The target was a polymerase beta nucleotidyltransferase domain-containing protein from Chloroflexota, possibly a single domain of it.

Target sequence: MTTIRSISPEQMAVYRATAARRQQVAATAVAERKQRAYTVARQAASMLKDRFGATAVWLFGSLAHEQWFTTTSDIDLAAWGIAPADYFRAVAYLQDISPEFAIDLVTMEDCKPTLRDRILLEGKPL

Starting minibinder sequence: SEERFARRQERYGFAIERLVAEQGLEEALAQVRSFLAELETGDYDPDTRHIFARAARRQERRLRRRIAAARR

This is the structural model for those sequences.
């Protein structure tokens, strides 16, 4: 049974304050996770360049967009210059970089045209 | 997990097609087998070995079938 008469203005204010505090805590956790994801993404980009010959590595997807990254978001990387023979190995190395983040790798030489266009429009160099 | 595996399979397929175009079916198969051997001897976490061996064996089977079909 739900009645408006059982909720005073003072109780409603407490409910709103509690909800706002929970939202603030969640937003802080997402922001902190986002910073850790950037650190991992930069480390991954360096590894791809140093060990796999990537000539450029771009960040795309939710981490590239300020409002879209969540507590379950993956790291999405696009790379140029990785030999196709090395693709499996590169992704396997990325799997081992961080237990916290799944890292997806797209090679720009091989990706579907619609994804390629989105990465070129929205991606950010690392 | 199943979505990530499917995405990885699709992207592995694209990389393999580029390798086949550049070097042929036999060399593509040899490269996949080289990676499988590295997974057994290399310094990978056990979960990584399992996941990537499953993915690479699937691509190995596809390449073997294509080679067999091409020889007819």
């Amino acid at each position: 049974m739900t009645t408006i008469r059982s909720i005073s203005p003072e109780q409603m204010a407490v409910y709103r304050a509690t909800a706002a505090r929970r939202q603030q805590v969640a937003a802080t956790a997402v922001a902190e996770r986002k910073q850790r994801a950037y650190t991992v993404a930069r480390q991954a980009a360096s590894m791809l360049k140093d060990r796999f010959g990537a000539t450029a590595v771009w960040l795309f997807g939710s981490l590239a967009h300020e409002q879209w990254f969540t507590t379950t978001s993956d790291i999405d990387l696009a790379a140029w210059g990785i030999a196709p023979a090395d693709y499996f190995r590169a992704v396997a190395y990325l799997q081992d970089i961080s237990p916290e983040f799944a890292i997806d790798l797209v090679t720009m030489e091989d990706c579907k045209p619609t994804l390629r266009d989105r990465i070129l429009l929205e991606g950010k160099p690392l | 997990s199943e979505e990530r595996f499917a995405r990885r399979q699709e992207r592995y397929g694209f990389a393999i097609e580029r390798l086949v175009a550049e070097q042929g079916l036999e060399e593509a198969l040899a490269q996949v087998r080289s990676f499988l051997a590295e997974l057994e001897t290399g310094d990978y976490d056990p979960d990584t070995r399992h996941i990537f061996a499953r993915a690479a064996r699937r691509q190995e089977r596809r390449l073997r079938r294509r080679i067999a079909a091409a020889r007819r």

Every structure described here, and every gain, loss or tie in binding, was computed rather than measured.

## Variant 1

Checked in silico, Arg4Met with Glu10Asp looked like a downgrade from the starting design, which remained the running best. In the binder's first helix, Arg4 had formed a salt bridge with target Asp74, and Glu10 with target Lys112. Met4 packed against target Asp74 and Ala102 to Asp104, while the shorter Asp10 made no lasting contact. Binder Arg11 gained a bridge to target Asp104, but this apparently did not repay the lost charge pairs.

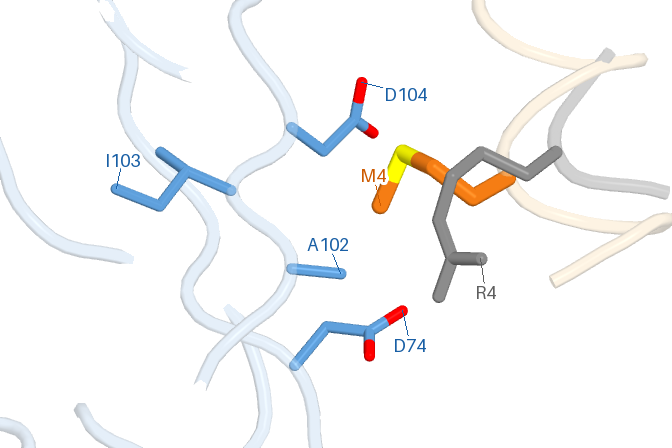
Arg4Met beside target Asp74, Ala102, Ile103 and Asp104, with the old side chain gray, the new one orange and target residues blue. Here and below, any dashes link polar atoms that lie close in one sampled model; the text counts only contacts that most of the models share.

## Variant 2

After Glu38Asp and Gln59Ser, the binder was predicted to hold on about as tightly as the running best, and neither edit was kept. Asp38, in the second helix, preserved the salt bridge to target Arg89 but no longer packed against it. In the third helix, Ser59 and Ala56 lost touch with target Phe88. A new hydrogen bond from binder Ser34 to Arg89 may have offset these losses.

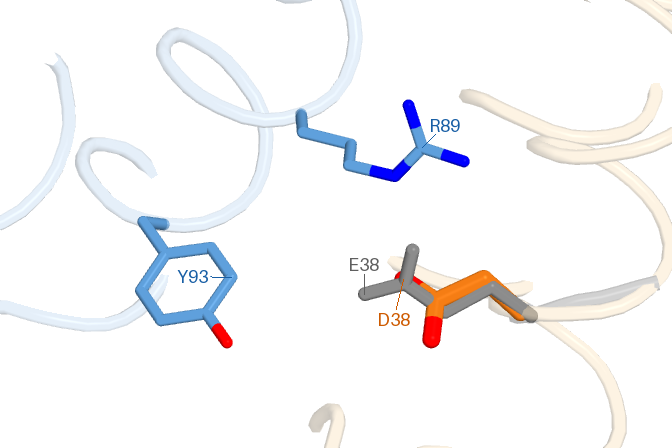
Glu38Asp with target Arg89 and Tyr93.

## Variant 3

With Arg11Met, Arg18Val, Glu38Gly and Gln59Ala, binding was expected to be far weaker than the running best's. The variant could not be placed reliably on the target, so only the old contacts offered clues. Binder Arg11 had lain against target Tyr87 and Val106. Binder Arg18 had bridged to target Asp110 and hydrogen-bonded to the backbone of target Ile82, neither of which a valine side chain can do.

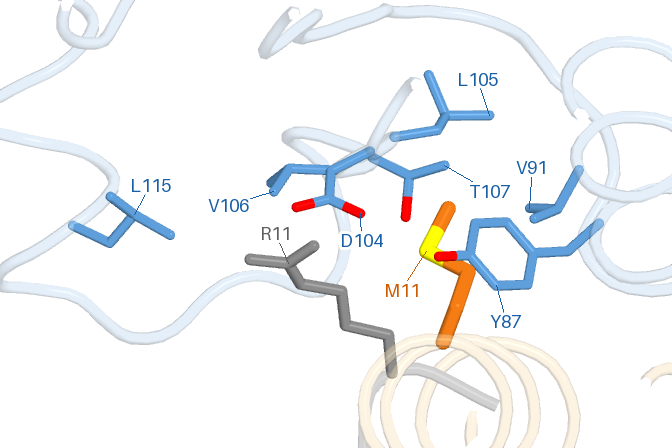
Arg11Met near target Tyr87, Asp104 and Val106, with the variant laid onto the earlier design's pose.

## Variant 4

Carrying Glu10Asp, Gln31Glu, Glu38Met and Asp43Glu, the binder was greatly impaired in predicted binding. Met38 packed on target Arg89 and Ala92 but could not form a salt bridge, and Asp10 only grazed target Lys112. The binder's loop also loosened, as Tyr44 left target Tyr93 and Asp45 left target Asp96. These losses probably outweighed new bridges from binder Arg8 and Arg11 to target Asp104.

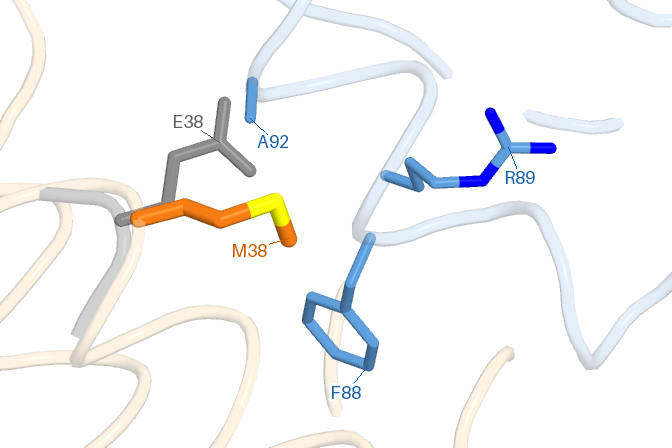
Glu38Met with target Phe88, Arg89 and Ala92, the old binder laid onto the new pose.

## Variant 5

Ala15Arg, Ile16Val, Phe35Met and Asp45His together looked like a severe downgrade in the calculation. No dependable complex emerged. Binder Ala15 had nestled against target Pro84 and Tyr87, where arginine may have been too long. The edits at 16 and 35 also altered side chains that had covered target Phe88.

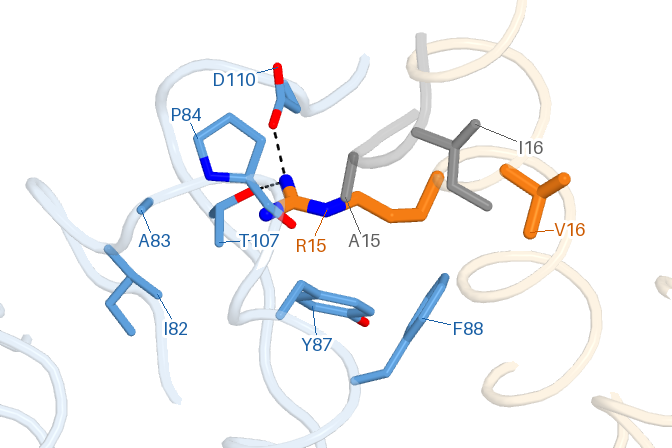
Ala15Arg and Ile16Val near target Pro84, Tyr87 and Phe88.

## Variant 6

After Arg4Tyr, Arg7Lys, Arg11Glu and Glu38Asp, the modelled binder held on far more loosely than the running best. Binder Arg4 and Arg7 had both paired with target Asp74. Now Tyr4 hydrogen-bonded to target Gln95, and Lys7 bridged only to target Asp104. Glu11 and Asp38 merely brushed target Tyr87 and Arg89, respectively. Removing positive charge opposite the target's aspartates was a plausible cause.

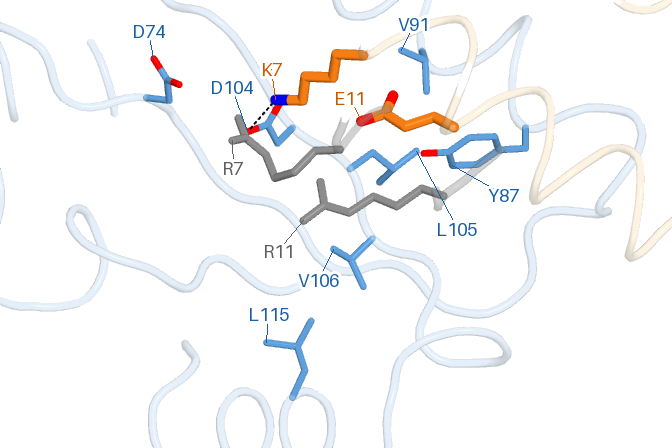
Arg11Glu and Arg7Lys near target Asp74, Tyr87, Asp104 and Val106.

## Variant 7

For the Arg11Leu and Arg18Ile variant, expected binding was much weaker than the running best's, and its position on the target was uncertain. Arginine offers both a hydrocarbon stem for packing and a charged tip. The replacements supplied only hydrocarbon, which probably suited the acidic surroundings of target Asp104 and Asp110 poorly.

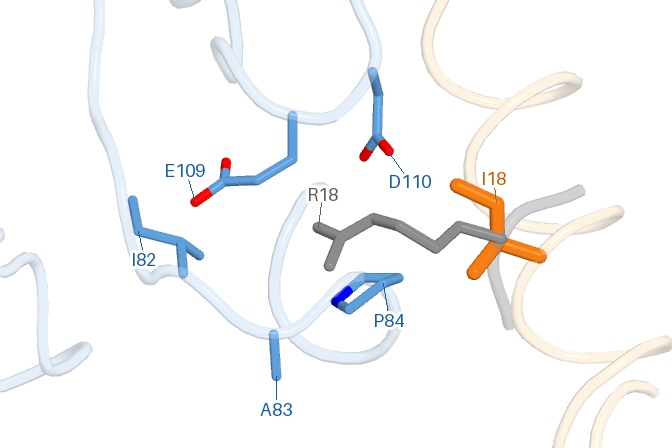
Arg18Ile near target Ile82, Pro84, Glu109 and Asp110.

## Variant 8

Carrying Tyr12Pro, Phe14His, Ile16Trp and Phe52Ile, the binder was predicted to be badly impaired, with no trustworthy placement. Binder Tyr12 had packed on target Tyr87 and Phe88, and Phe52 on target Val91, Ala92 and Gln95. Proline may have distorted the first helix, and Trp16 may have crowded Phe88, but the effects could not be separated.

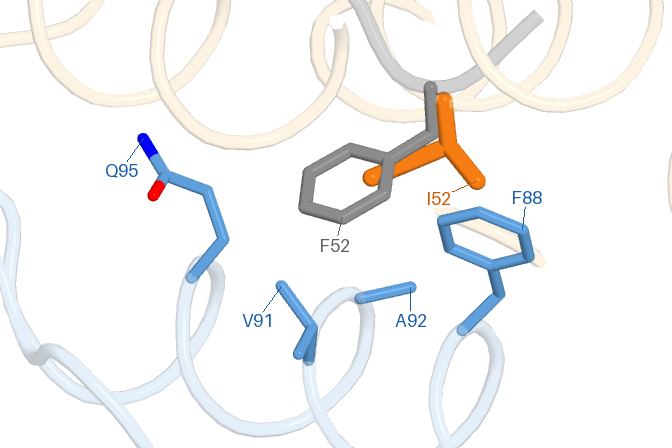
Phe52Ile near target Phe88, Val91, Ala92 and Gln95.

## Variant 9

Checked computationally, Ala15Gly with Ala55Tyr looked like a large step down. The bound arrangement was unresolved. Glycine removed the methyl group that had met target Pro84 and Tyr87, and it tends to destabilize helices. Binder Ala55 had just skimmed target Phe88, where a tyrosine ring may not have fitted.

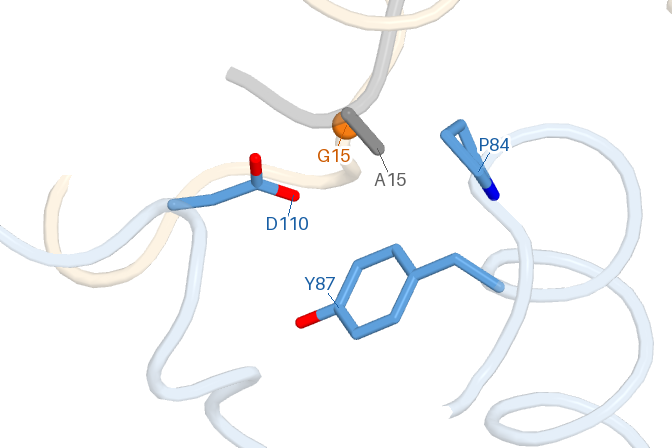
Ala15Gly near target Pro84, Tyr87 and Asp110.

## Variant 10

After Arg4Glu, Phe35Leu, Glu38Leu and Phe52Tyr, the predicted grip was far looser than the running best's, and no convincing complex formed. The edits at 4 and 38 removed charge partners of target Asp74 and Arg89. Binder Phe35 had spread across target Phe88, Arg89 and Ala92, a surface that leucine probably covered less well.

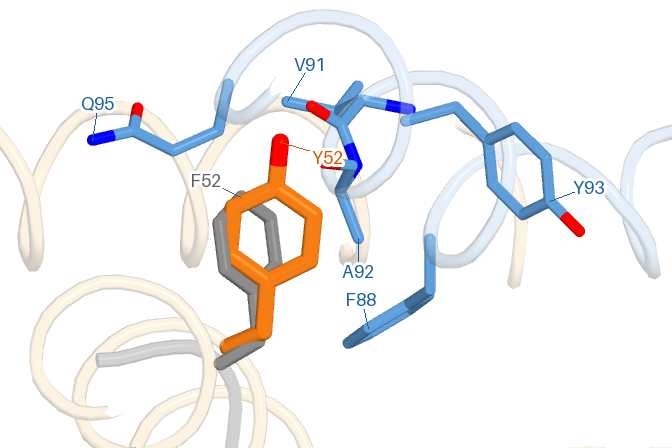
Phe52Tyr near target Val91, Ala92 and Gln95, with the variant laid onto the earlier design's pose.

## Variant 11

With Arg11Glu and Arg18Glu, binding was expected to fall far below the running best's. No reliable structure of the pair was obtained. Both edits reversed a charge near acidic target residues, Asp104 for position 11 and Glu109 and Asp110 for position 18, so repulsion was a likely explanation.

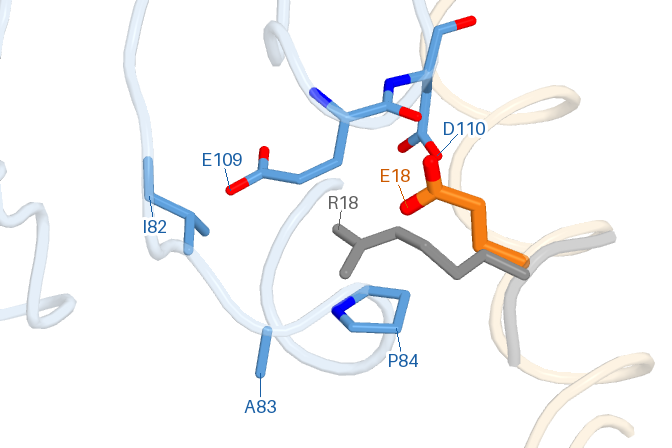
Arg18Glu near target Pro84, Glu109 and Asp110, with the variant laid onto the earlier design's pose.

## Variant 12

Carrying Arg7Ala and Asp43Glu, the binder was impaired in computed binding. Ala7 gave up the salt bridges to target Asp74 and Asp104, while binder residue 43 hardly reached target Asp96 before or after. The lost bridges were the likelier cause, although binder Leu19 and Ala56 also slipped off target Pro84 and Phe88, respectively.

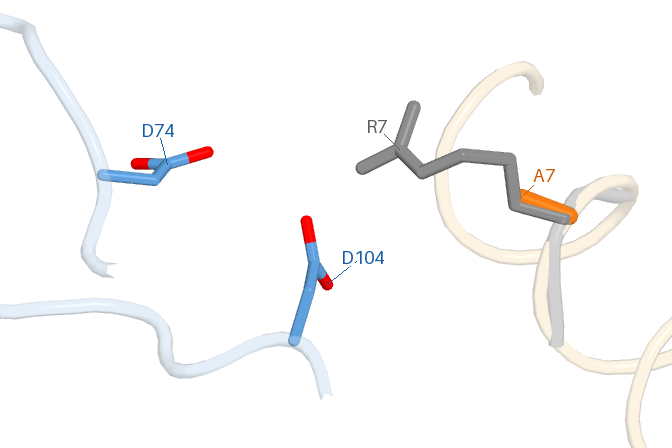
Arg7Ala with target Asp74 and Asp104.

## Variant 13

Checked in silico, Tyr12Met with Asp45Leu looked like an upgrade, and this variant became the running best. Met12 packed on target Tyr87 and Phe88, as tyrosine had. In the binder's loop, Asp45 had placed its negative charge close to target Asp96. Leu45 kept the packing and the backbone hydrogen bond there without that charge. Relief of repulsion may explain the gain, though neither edit was tested alone.

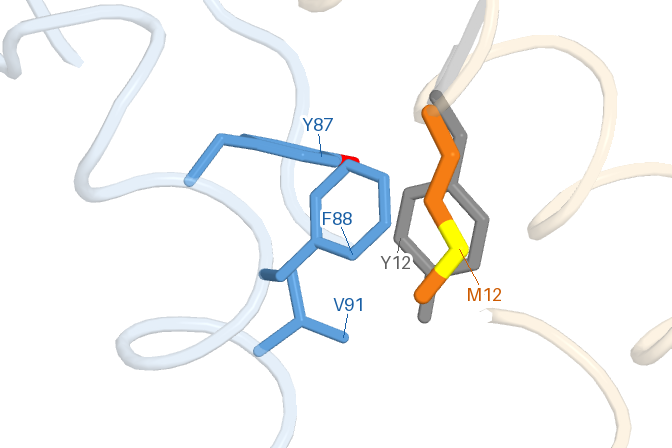
Tyr12Met with target Tyr87, Phe88 and Val91.

## Variant 14

After Phe14Ala, Ala15Val, Asp47Arg and Phe52Ile, the binder was predicted to hold on more tightly than the running best, and all four edits were carried forward. Val15 retained target Pro84 and Tyr87 and also reached Thr107, perhaps filling spare room. Ala14 and Ile52 gave up target Lys112 and Val91, respectively, and Arg47 only grazed target Gln95. Binder Arg11 took over the bridge to target Asp104 from Arg7. Phe52Ile had also appeared in variant 8, so its own contribution remained unclear.

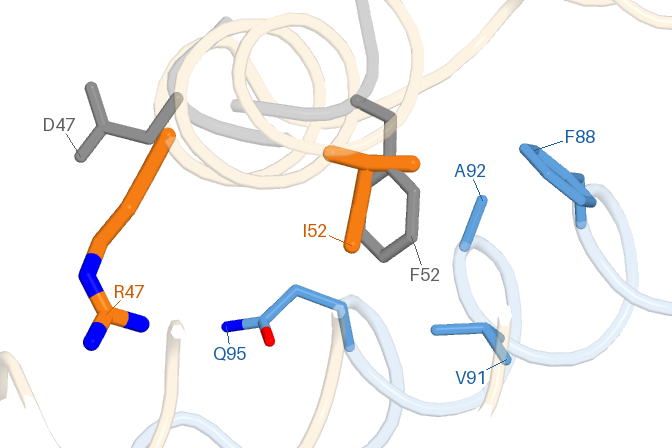
Phe52Ile and Asp47Arg near target Val91, Ala92 and Gln95.

## Variant 15

For the variant with Arg7Ala, Arg18His, Leu39Ser and Ala56Gln, expected binding was weaker than the running best's. Binder Arg18 had by now been bridging to both target Glu109 and Asp110. Histidine, shorter and mostly uncharged, managed a hydrogen bond to Asp110 but missed Glu109. Ala7 lost target Asp104 and Gln56 scarcely met target Phe88. New bridges from binder Arg4 and Arg8 to Asp104 apparently did not compensate.

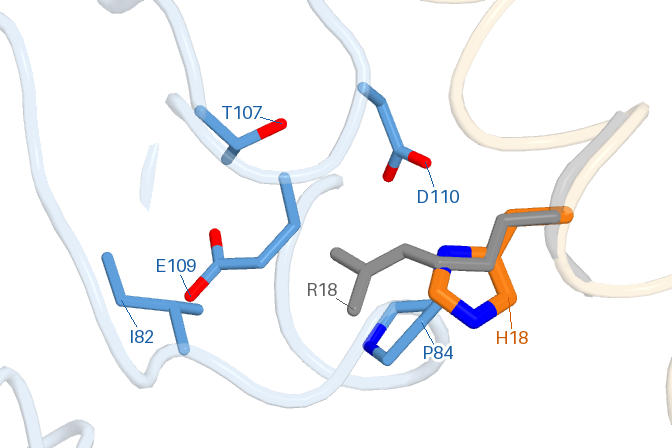
Arg18His with target Pro84, Glu109 and Asp110.

## Variant 16

Carrying Arg4Asp, Arg7Tyr, Phe35Tyr and Ile52Phe, the binder was heavily impaired in predicted binding and could not be positioned with confidence. Asp4 put an acid where arginine had paired with target Asp74, and Tyr7 removed another positive charge nearby. The hydroxyl of Tyr35 may also have fitted poorly against target Phe88, Arg89 and Ala92.

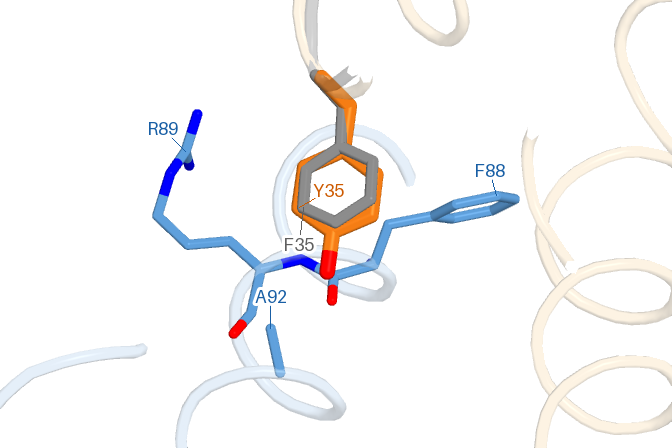
Phe35Tyr near target Phe88, Arg89 and Ala92, with the variant laid onto the earlier design's pose.

## Variant 17

In the calculation, Arg18Lys with Phe35Trp looked like a downgrade. Lys18 kept the bridge to target Asp110 but lost Glu109, suggesting that arginine's broad tip mattered as well as its charge. Trp35 stayed on target Phe88 and hydrogen-bonded to the backbone of target Ala85, but left target Arg89 and Ala92.

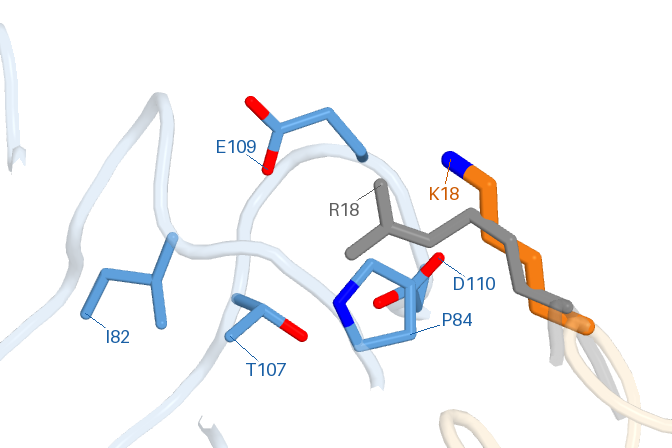
Arg18Lys with target Pro84, Glu109 and Asp110.

## Variant 18

After Arg18Leu and Glu38Asp, the modelled binder held on more loosely than the running best. Leu18 packed on target Pro84 and Asp110 without any salt bridge, and binder Val15 lost target Thr107. Asp38 still paired with target Arg89, as in the neutral variant 2, which pointed to position 18 as the likelier cause.

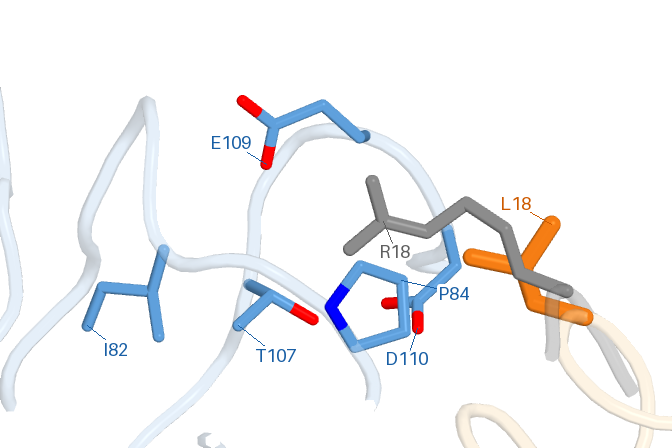
Arg18Leu with target Pro84, Glu109 and Asp110.

## What the predictions favored

The best design overall was variant 14, which carried Tyr12Met, Phe14Ala, Ala15Val, Asp45Leu, Asp47Arg and Phe52Ile. It had a confidently modelled interface and was predicted to bind far better than the start.

Final sequence: SEERFARRQERMGAVIERLVAEQGLEEALAQVRSFLAELETGDYLPRTRHIIARAARRQERRLRRRIAAARR

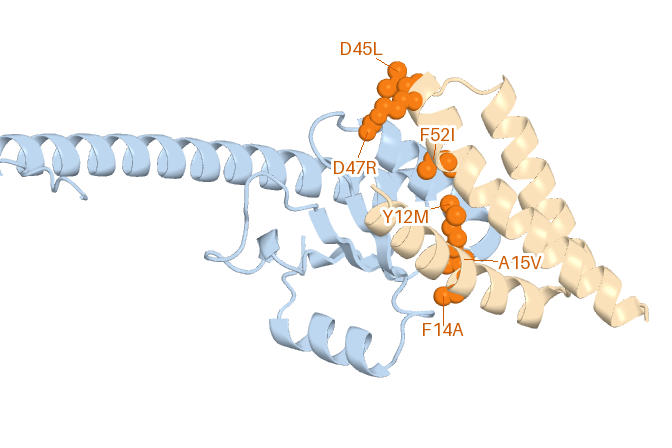
The final complex, with the target pale blue, the binder pale orange and side chains that differ from the start as orange spheres.

The predictions favored arginine at binder positions 4, 7, 11 and 18, facing the target's acidic Asp74, Asp104, Glu109 and Asp110. Every variant that replaced one of these fared worse, although always with more than one edit. At 18, even lysine did not reproduce arginine's contacts.

Along the target helix from Pro84 to Asp96, they favored mostly nonpolar side chains of fitting size. Binder Val15 met Pro84 and Tyr87, Met12 and Ile16 lay on Phe88, Phe35 spanned Phe88 to Ala92, and Ile52 covered Ala92 and Gln95. Polar contacts completed this face, with an acid at binder position 38 for target Arg89, and binder Thr48 and the backbone of an uncharged Leu45 hydrogen-bonding to target Asp96.

The changes to avoid, judging from these combined edits, were acids facing the target's acidic residues, hydrophobic substitutes for the arginines, replacement of Phe35, proline or glycine in the first helix, and very large side chains at binder positions 15, 16 and 55.